# Stepwise substitutions in a minibinder against PodJL

The target is the bacterial localization factor PodJL, possibly a single domain of it.

Target sequence: MSIKRMLLLVGLSVLFAGCSTSRFYGSNSTAYSDSSAKSMGVRYLLGRGVEQSNEKAFYYFNQAAKDGDPFAQNEIAYMYAAGKGTARDYSKAFDWYKKAAAQGLASAQYNVGLFYLHGLGTPADKSQARMWFQKSAAHGFEPARVALSR

Starting binder sequence: MKEKEIIKKLFSSRLKYLLKYIKKENKKKGKFKEDIQKLYNQAKEVDMDEEEFYKAVEKVLEEE

Predicted structure:
């Protein structure tokens, strides 16, 4: 009944969950973790004080992704796969997921595995799918462990 | 596999990281509830039900 409200209120108590290791290098690390392009992308994705727009979210995430931000690379890959803010393009989605996966993002590694498993943007390849699921599971990403148990 | 099922899996896989990012941004001010509602509207578009979505939210709020 009020579980949803309790969970949302409890969110304040986990403020210390945001352990950011990327700030070890002070001079340019803020560009990696807090880029205005990434923040604008999220702002338009959610309509924070602006009219929600998938096209504008795509524009800003694309800029952050080209700058190497793995979160933005994962978001742009999803947008290509879902046709959100751009025409659907599984090949471009696959390329961006691979870039995020190469940076160790476990959800992207799992998604590369899905793309190989189902031949999305790349010829189907169960051996490659299994290898990528293993990398994702090694990072503790549960859906990848489930995929491997099949 | 149907495209809807694939897109739901892709949405679900990104949901954890997106929620973690939103949580981190909102520790200054209480926009978290509004962000979650808007994200839930997007989850409905990929046929993710309410229970599935809020379990993912709960996990992010509990995991450190």
């Amino acid at each position: 009944m009020s579980i949803k409200r309790m969970l949302l209120l409890v969110g304040l108590s986990v403020l210390f969950a945001g352990c950011s290791t990327s700030r070890f290098y002070g001079s340019n690390s803020t560009a990696y973790s807090d880029s205005s392009a990434k923040s604008m992308g999220v702002r338009y994705l959610l309509g924070r004080g602006v009219e929600q727009s998938n096209e504008k979210a795509f524009y800003y995430f694309n800029q952050a992704a080209k700058d190497g931000d793995p979160f933005a690379q994962n978001e742009i890959a999803y947008m290509y796969a879902a046709g959100k803010g751009t025409a659907r393009d599984y090949s471009k989605a696959f390329d961006w997921y691979k870039k995020a996966a190469a940076q160790g993002l476990a959800s992207a590694q799992y998604n590369v595995g899905l793309f190989y498993l189902h031949g999305l943007g790349t010829p189907a390849d169960k051996s490659q799918a299994r290898m990528w699921f293993q990398k994702s599971a090694a990072h503790g990403f549960e859906p990848a462990r489930v995929a491997l148990s099949r | 596999m149907k495209e809807k099922e694939i897109i739901k899996k892709l949405f679900s896989s990104r949901l954890k990281y997106l929620l973690k990012y939103i949580k981190k941004e909102n520790k200054k001010k209480g926009k978290f509830k509004e962000d979650i509602q808007k994200l839930y509207n997007q989850a409905k578009e990929v046929d993710m039900d309410e229970e599935e979505f809020y379990k993912a939210v709960e996990k992010v709020l509990e995991e450190e």

Every structure and effect described here comes from computational prediction rather than measurement.

## p.Ile6Leu/p.Ser13Asn/p.Gln42Leu

In the binder's first helix, Ile6 touches target Leu120, while Ser13 lies against target Tyr110 and Phe141 and hydrogen-bonds to Asn111. Binder Gln42, in helix 2, bonds to the backbone of target Leu45. Does this step improve binding?

Prediction: Yes, and this design becomes the parent, the basis for further substitutions. The binder shifts, Leu6 also reaches target Tyr90, Asn13 keeps the serine's partners, and Leu42 rests against target Leu45. Added nonpolar contact may help, though no substitution is tested alone.

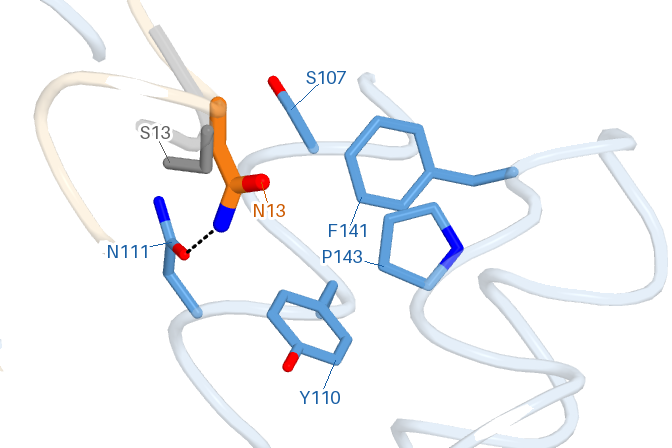
Binder p.Ser13Asn near target Tyr110, Asn111 and Phe141, with the old side chain gray, the new one orange and target residues blue. These views use one predicted model apiece and draw its polar contacts as dashes; only those that persist from model to model count as bonds in the text.

## p.Leu18Arg

Binder Leu18, in helix 1, sits against target Leu45, Phe71 and Glu75. Does arginine here impair binding?

Prediction: Yes, severely. Arg18 forms a salt bridge with target Glu75 but gives up Leu45 and Phe71, and the binder moves. The charge pair apparently cannot replace the hydrophobic packing.

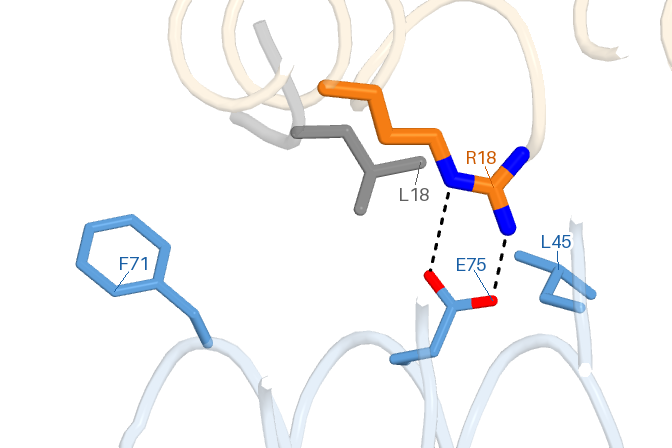
Binder p.Leu18Arg with target Leu45, Phe71 and Glu75.

## p.Ile7Trp/p.Lys28Val/p.Glu58Phe

Binder Ile7 nestles against target Tyr78, Ala81 and Ala82, while Lys28 (helix 1) and Glu58 (helix 3) have no stable partners. What is the binding outcome?

Prediction: A reduction. Trp7 keeps the same neighbors, Val28 stays free and Phe58 finds target Leu9. However, the binder shifts, losing contact with target Arg88 through Glu3 and with Tyr90 and Leu120 through Leu6. Tryptophan may be too bulky here.

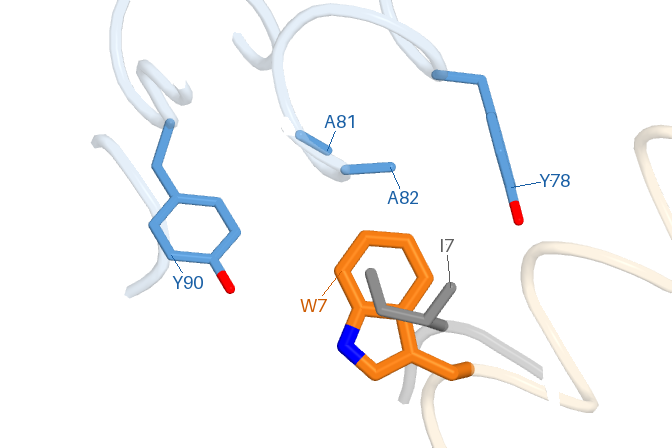
Binder p.Ile7Trp with target Tyr78, Ala81, Ala82 and Tyr90.

## p.Tyr17Asp/p.Gln37Glu/p.Tyr54Ile

Binder Tyr17, in helix 1, leans on target Phe71 and Leu105. Gln37 (helix 2) and Tyr54 (helix 3) make no lasting contact. Gain, loss or wash?

Prediction: Gain, and this becomes the parent. Asp17 hydrogen-bonds to target Asn74 and Ser107, Glu37 meets target Leu7, and Ile54 covers target Met1, Ser2, Ile3 and Met6. Binder Ile36, Tyr40 and Glu50 also engage this largely hydrophobic N-terminal stretch. Either the new hydrogen bonds or the wider interface could be responsible.

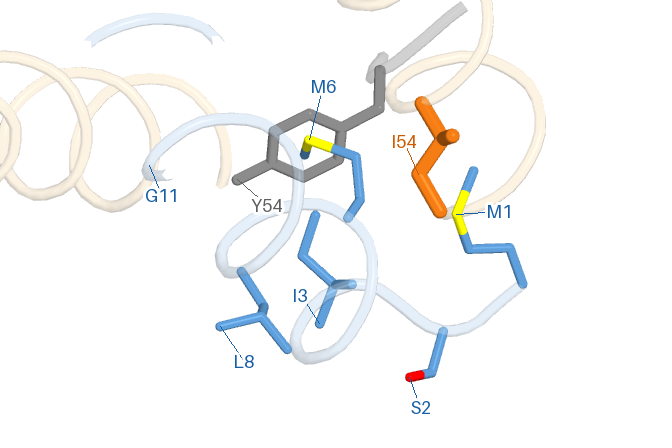
Binder p.Tyr54Ile with target Met1, Ser2, Ile3 and Met6.

## p.Leu6Gln/p.Ile7Pro/p.Glu50Ser

Binder Leu6 touches target Tyr90 and Leu120, and Ile7 touches target Tyr78, Ala81 and Ala82. Binder Glu50, in helix 3, contacts target Ser2 and bonds to the Ile3 backbone. Does this step disrupt association?

Prediction: Yes, badly. Gln6 only grazes target His118 and Leu120, Pro7 and Ser50 hold nothing, and the binder shifts. Proline probably distorts helix 1, although all three substitutions shed contacts.

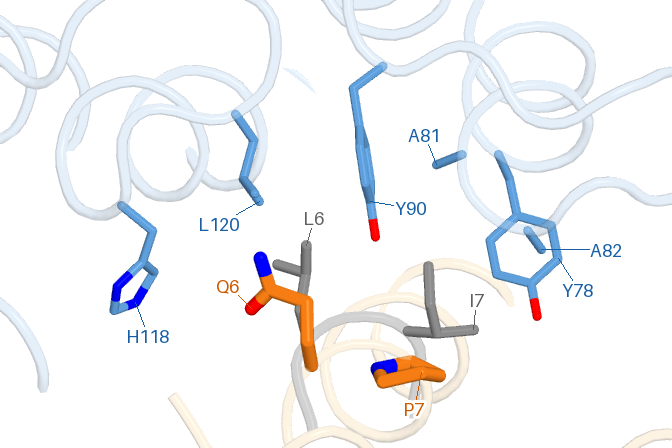
Binder p.Leu6Gln/p.Ile7Pro near target Tyr78, Ala81, Ala82, Tyr90 and Leu120.

## p.Lys24Asp

Binder Lys24, late in helix 1, has no steady partner on the target. Does aspartate improve binding?

Prediction: No, it makes binding much worse. Asp24 has no partner either, so contacts do not explain this. Aspartate's poor helix propensity or the reversed charge might matter.

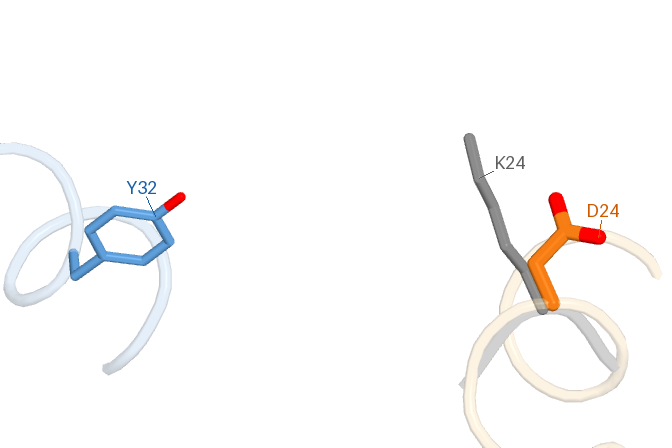
Binder p.Lys24Asp with target Tyr32.

## p.Lys31Gly

Binder Lys31 lies in the loop between helices 1 and 2, without consistently touching the target. Does glycine impair binding?

Prediction: No, it improves binding, and the substitution joins the parent. Gly31 adds no contact. Glycine tolerates backbone angles that other residues resist, so it may ease the turn.

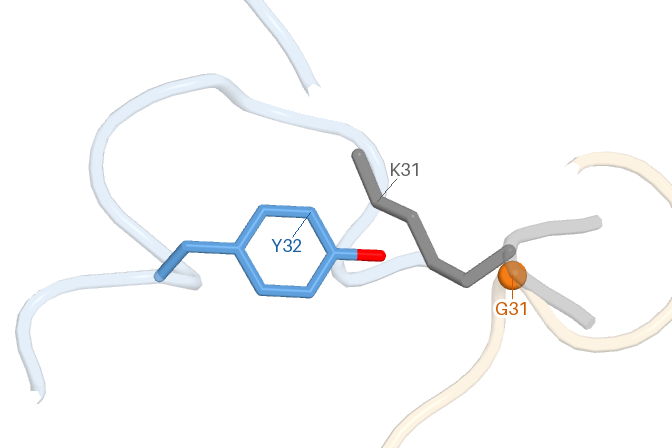
Binder p.Lys31Gly with target Tyr32.

## p.Met1Gln/p.Lys16Met/p.Tyr21Ser

Binder Met1, at the chain's tip, touches target His118. In helix 1, Lys16 brushes target Phe141 and Pro143, and Tyr21 rests on target Lys38, Val42 and Phe71. How does binding respond?

Prediction: It declines. Gln1 and Met16 have no stable contacts, and Ser21 retains only target Phe71. Losing the ring's broad surface is a plausible cause.

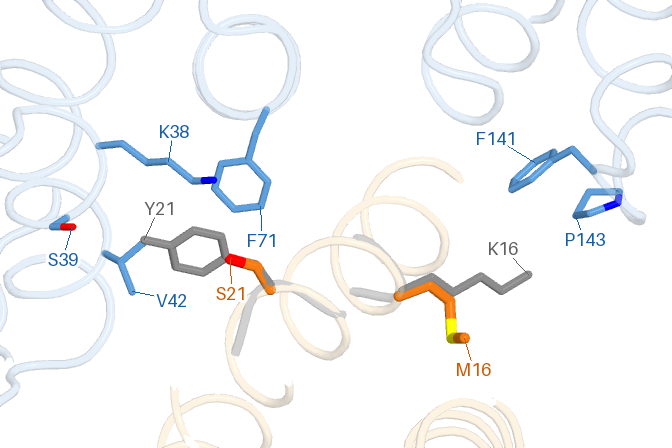
Binder p.Tyr21Ser/p.Lys16Met with target Lys38, Val42, Phe71, Phe141 and Pro143.

## p.Ile36Phe

Binder Ile36, in helix 2, contacts target Leu7. Is phenylalanine a gain, a loss or a wash?

Prediction: A loss. Phe36 meets target Val10 instead, while binder Phe53 and Ile54 let go of target Ile3. The larger ring seems to dislodge the target's N-terminus from helix 3.

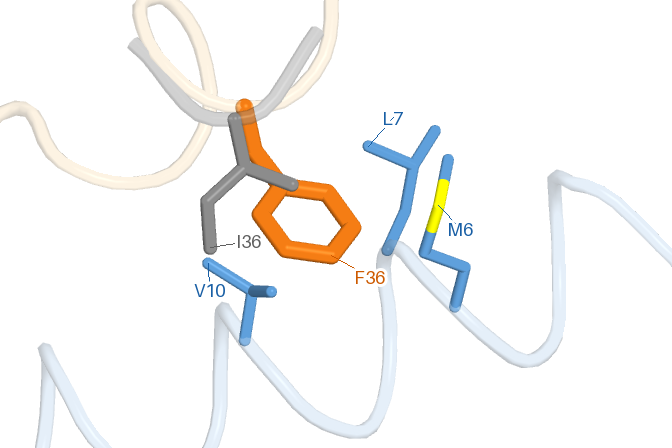
Binder p.Ile36Phe with target Met6, Leu7 and Val10.

## p.Glu3Asp/p.Leu10Met/p.Arg14Asn

Along binder helix 1, Glu3 pairs with target Arg88, and Leu10 sits among target Tyr78, Tyr97, Asn111 and Phe115. Binder Arg14 forms a salt bridge with target Glu75 and lies along Leu45 and Tyr78. Is association disrupted?

Prediction: Yes, it weakens. Asp3 hardly reaches target Arg88, Met10 trades target Asn111 for Ala81, and Asn14 hydrogen-bonds to target Asn74 and Glu75. Both salt bridges disappear, suggesting that these sites need long, charged side chains.

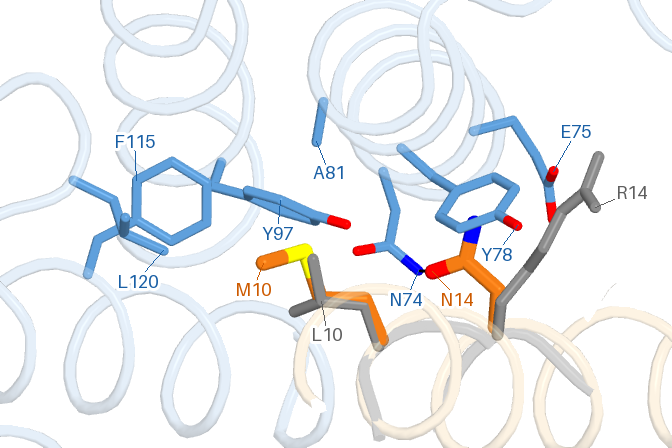
Binder p.Leu10Met/p.Arg14Asn with target Asn74, Glu75, Tyr78, Tyr97 and Phe115.

## p.Tyr21Phe

The ring of binder Tyr21 lies against target Lys38, Val42 and Phe71. Does removing its hydroxyl improve binding?

Prediction: No, it is roughly neutral, and the parent keeps tyrosine. Phe21 makes the same contacts, so the ring appears to do the work.

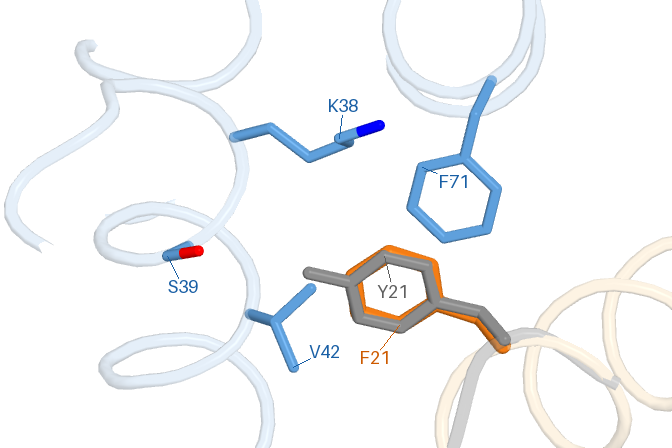
Binder p.Tyr21Phe with target Lys38, Ser39, Val42 and Phe71.

## p.Phe11Trp/p.Gly30Leu/p.Tyr40Glu

Binder Phe11 (helix 1) touches target Tyr78, Gly30 (loop) has no regular partner, and Tyr40 (helix 2) touches target Ile3. Does this step impair binding?

Prediction: Yes, binding is impaired. Trp11 stays on target Tyr78 and Leu30 reaches target Phe16 and Cys19, but Glu40 releases Ile3. The binder shifts, and its Phe32 and Lys33 leave target Val10 and Leu7. Lost N-terminal packing or a stiffer loop could be the cause.

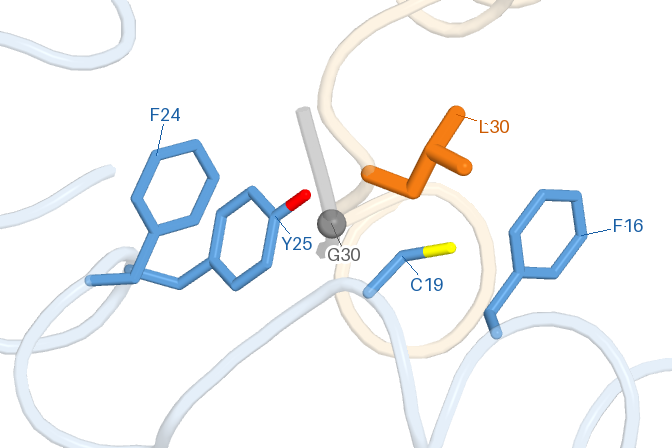
Binder p.Gly30Leu with target Phe16, Cys19, Phe24 and Tyr25.

## p.Lys29Ser

In the binder's loop, Lys29 lies against and hydrogen-bonds to target Tyr32, close to the positive charge of target Arg48. What does serine do to binding?

Prediction: No meaningful shift, so lysine stays. Ser29 has no steady contact. Relief from repulsion may offset the lost bond, or both may matter little.

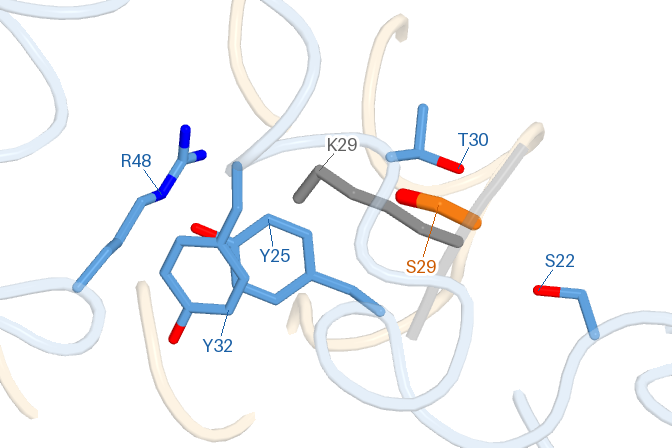
Binder p.Lys29Ser with target Tyr32 and Arg48.

## p.Lys33Glu

Binder Lys33, early in helix 2, rests on target Leu7. Is reversing its charge a gain, a loss or a wash?

Prediction: A wash, and the parent is unchanged. Glu33 skims target Leu7 and Gly11, while binder Ile36 picks up target Met6. With uncharged neighbors, the sign of the charge probably matters little.

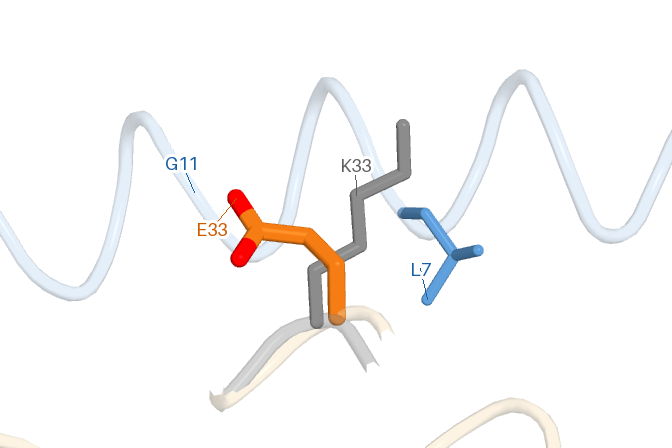
Binder p.Lys33Glu with target Leu7 and Gly11.

## p.Leu10Phe/p.Arg14Val/p.Glu50Phe

Binder Leu10 occupies the pocket lined by target Tyr78, Tyr97, Asn111 and Phe115. Binder Arg14 pairs with target Glu75, and Glu50 holds target Ser2 and Ile3. Does this step disrupt association?

Prediction: Yes, severely. Phe10 loses target Tyr97 and spreads to Ala81, Leu114 and Leu120. Val14 keeps only target Tyr78, Phe50 is unengaged, and the binder moves. Crowding in the pocket and the missing polar bonds may all contribute.

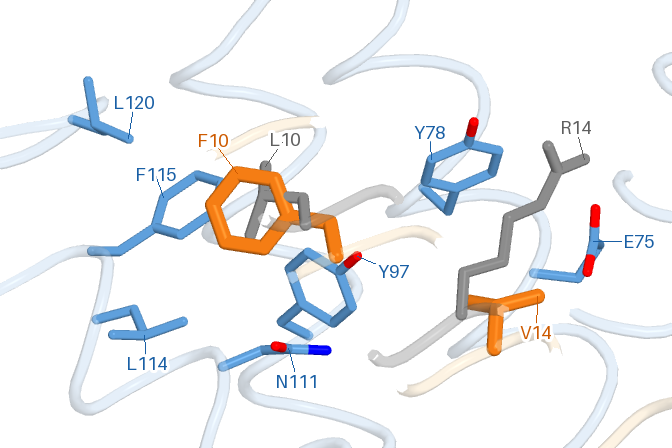
Binder p.Leu10Phe/p.Arg14Val with target Glu75, Tyr78, Tyr97, Leu114 and Phe115.

## p.Glu3Tyr/p.Tyr21Ile/p.Glu50Arg

Binder Glu3 pairs with target Arg88, Tyr21 covers target Lys38, Val42 and Phe71, and Glu50 bonds to the backbone of target Ile3. Does this combination improve binding?

Prediction: No, it makes binding worse. Tyr3 touches target Arg88 and bonds to the Ala82 backbone, but the salt bridge is gone. Ile21 misses target Val42, Arg50 finds no partner, and the binder shifts. Any of these losses could account for the decline.

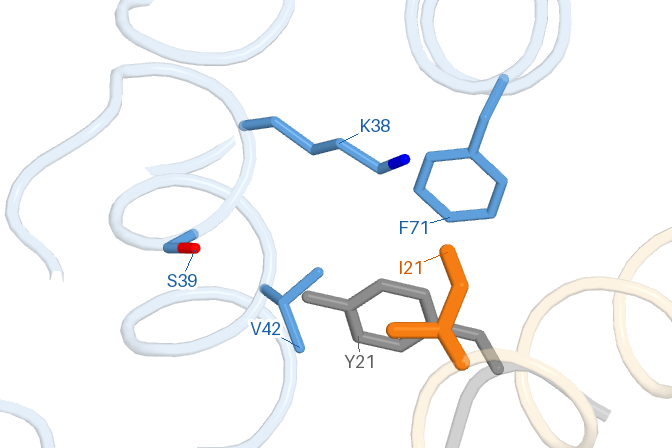
Binder p.Tyr21Ile with target Lys38, Ser39, Val42 and Phe71.

## p.Leu6Gln/p.Ile36Val/p.Leu42Ile

Binder Leu6 contacts target Tyr90 and Leu120. In helix 2, Ile36 touches target Leu7 and Leu42 touches target Leu45. Do these substitutions impair binding?

Prediction: Yes. Val36 and Ile42 keep their partners, whereas Gln6 exchanges target Tyr90 for His118, which binder Met1 releases. A polar amide may suit this hydrophobic patch poorly, though the subtler helix 2 substitutions could also contribute.

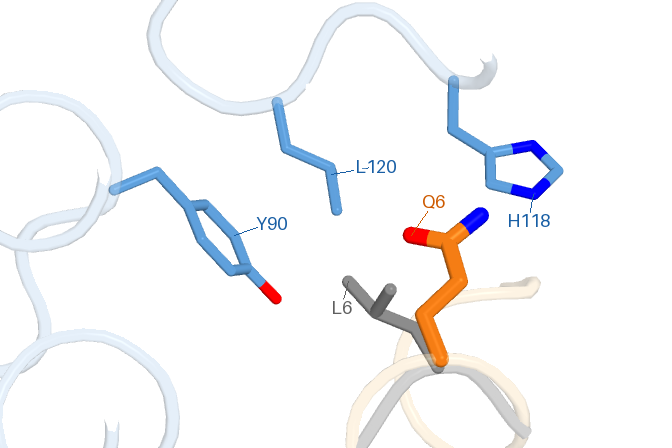
Binder p.Leu6Gln with target Tyr90, His118 and Leu120.

## p.Ile7Met/p.Phe11Met/p.Phe53Leu

Binder Ile7 fits against target Tyr78, Ala81 and Ala82, Phe11 also meets target Tyr78, and Phe53 (helix 3) touches target Ile3. What is the binding outcome?

Prediction: A large reduction. Met7 loses target Ala81, Met11 stays on Tyr78, and Leu53 moves to target Met6. Binder Leu6 and Leu10 also lose target Tyr90 and Tyr97, respectively. Every replacement is hydrophobic, so shape likely matters too.

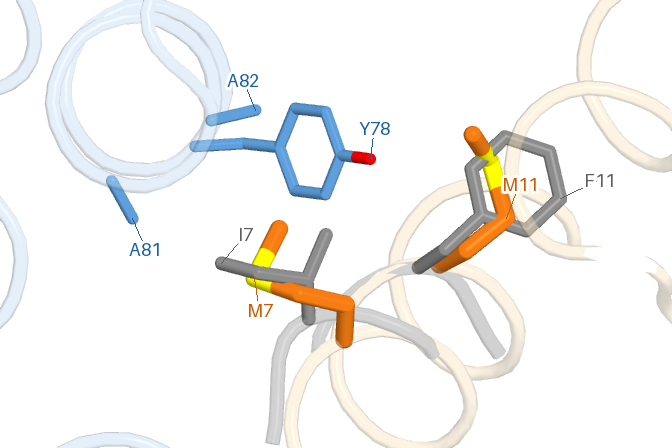
Binder p.Ile7Met/p.Phe11Met with target Tyr78, Ala81 and Ala82.

## The best design

The best design carries p.Ile6Leu/p.Ser13Asn/p.Tyr17Asp/p.Lys31Gly/p.Gln37Glu/p.Gln42Leu/p.Tyr54Ile. It is predicted to bind far better than the starting binder, with a confidently modelled interface.

Final sequence: MKEKELIKKLFSNRLKDLLKYIKKENKKKGGFKEDIEKLYNLAKEVDMDEEEFIKAVEKVLEEE

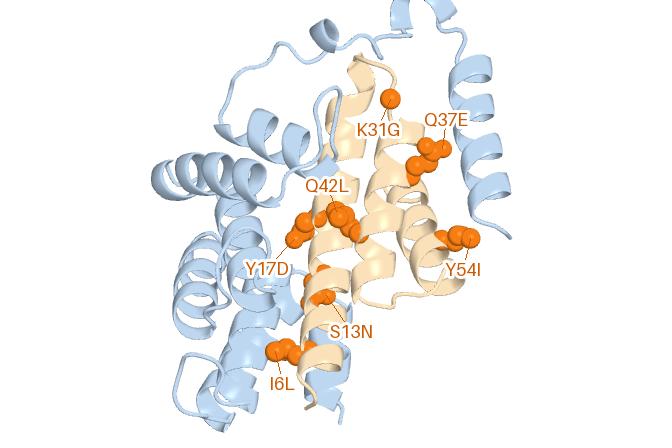
The final complex, with the target pale blue, the binder pale orange and side chains that differ from the start as orange spheres.

## What PodJL wants from a binder

The predictions favor a well-fitted hydrophobic face on binder helix 1: Leu6 against target Tyr90 and Leu120, Ile7 and Phe11 against Tyr78, Leu10 in the aromatic pocket, and Leu18 against Leu45 and Phe71. At binder position 21, tyrosine and phenylalanine serve about equally well.

The favored design also has long, charged side chains, with binder Glu3 and Arg14 reaching target Arg88 and Glu75. Shorter binder Asn13 bonds to target Asn111, and Asp17 to Asn74 and Ser107. Binder Leu42 covers target Leu45, while Ile36, Tyr40, Glu50, Phe53 and Ile54 hold the target's N-terminus. Most of these preferences are inferred from combined substitutions.

Single substitutions give firmer guidance: the predictions favor glycine at binder position 31, tolerate Ser29 and Glu33, and argue against Arg18, Asp24 and Phe36. Combined steps also caution against proline in helix 1, removing its salt bridges, and reshaping its hydrophobic side chains at positions 7, 10 and 11.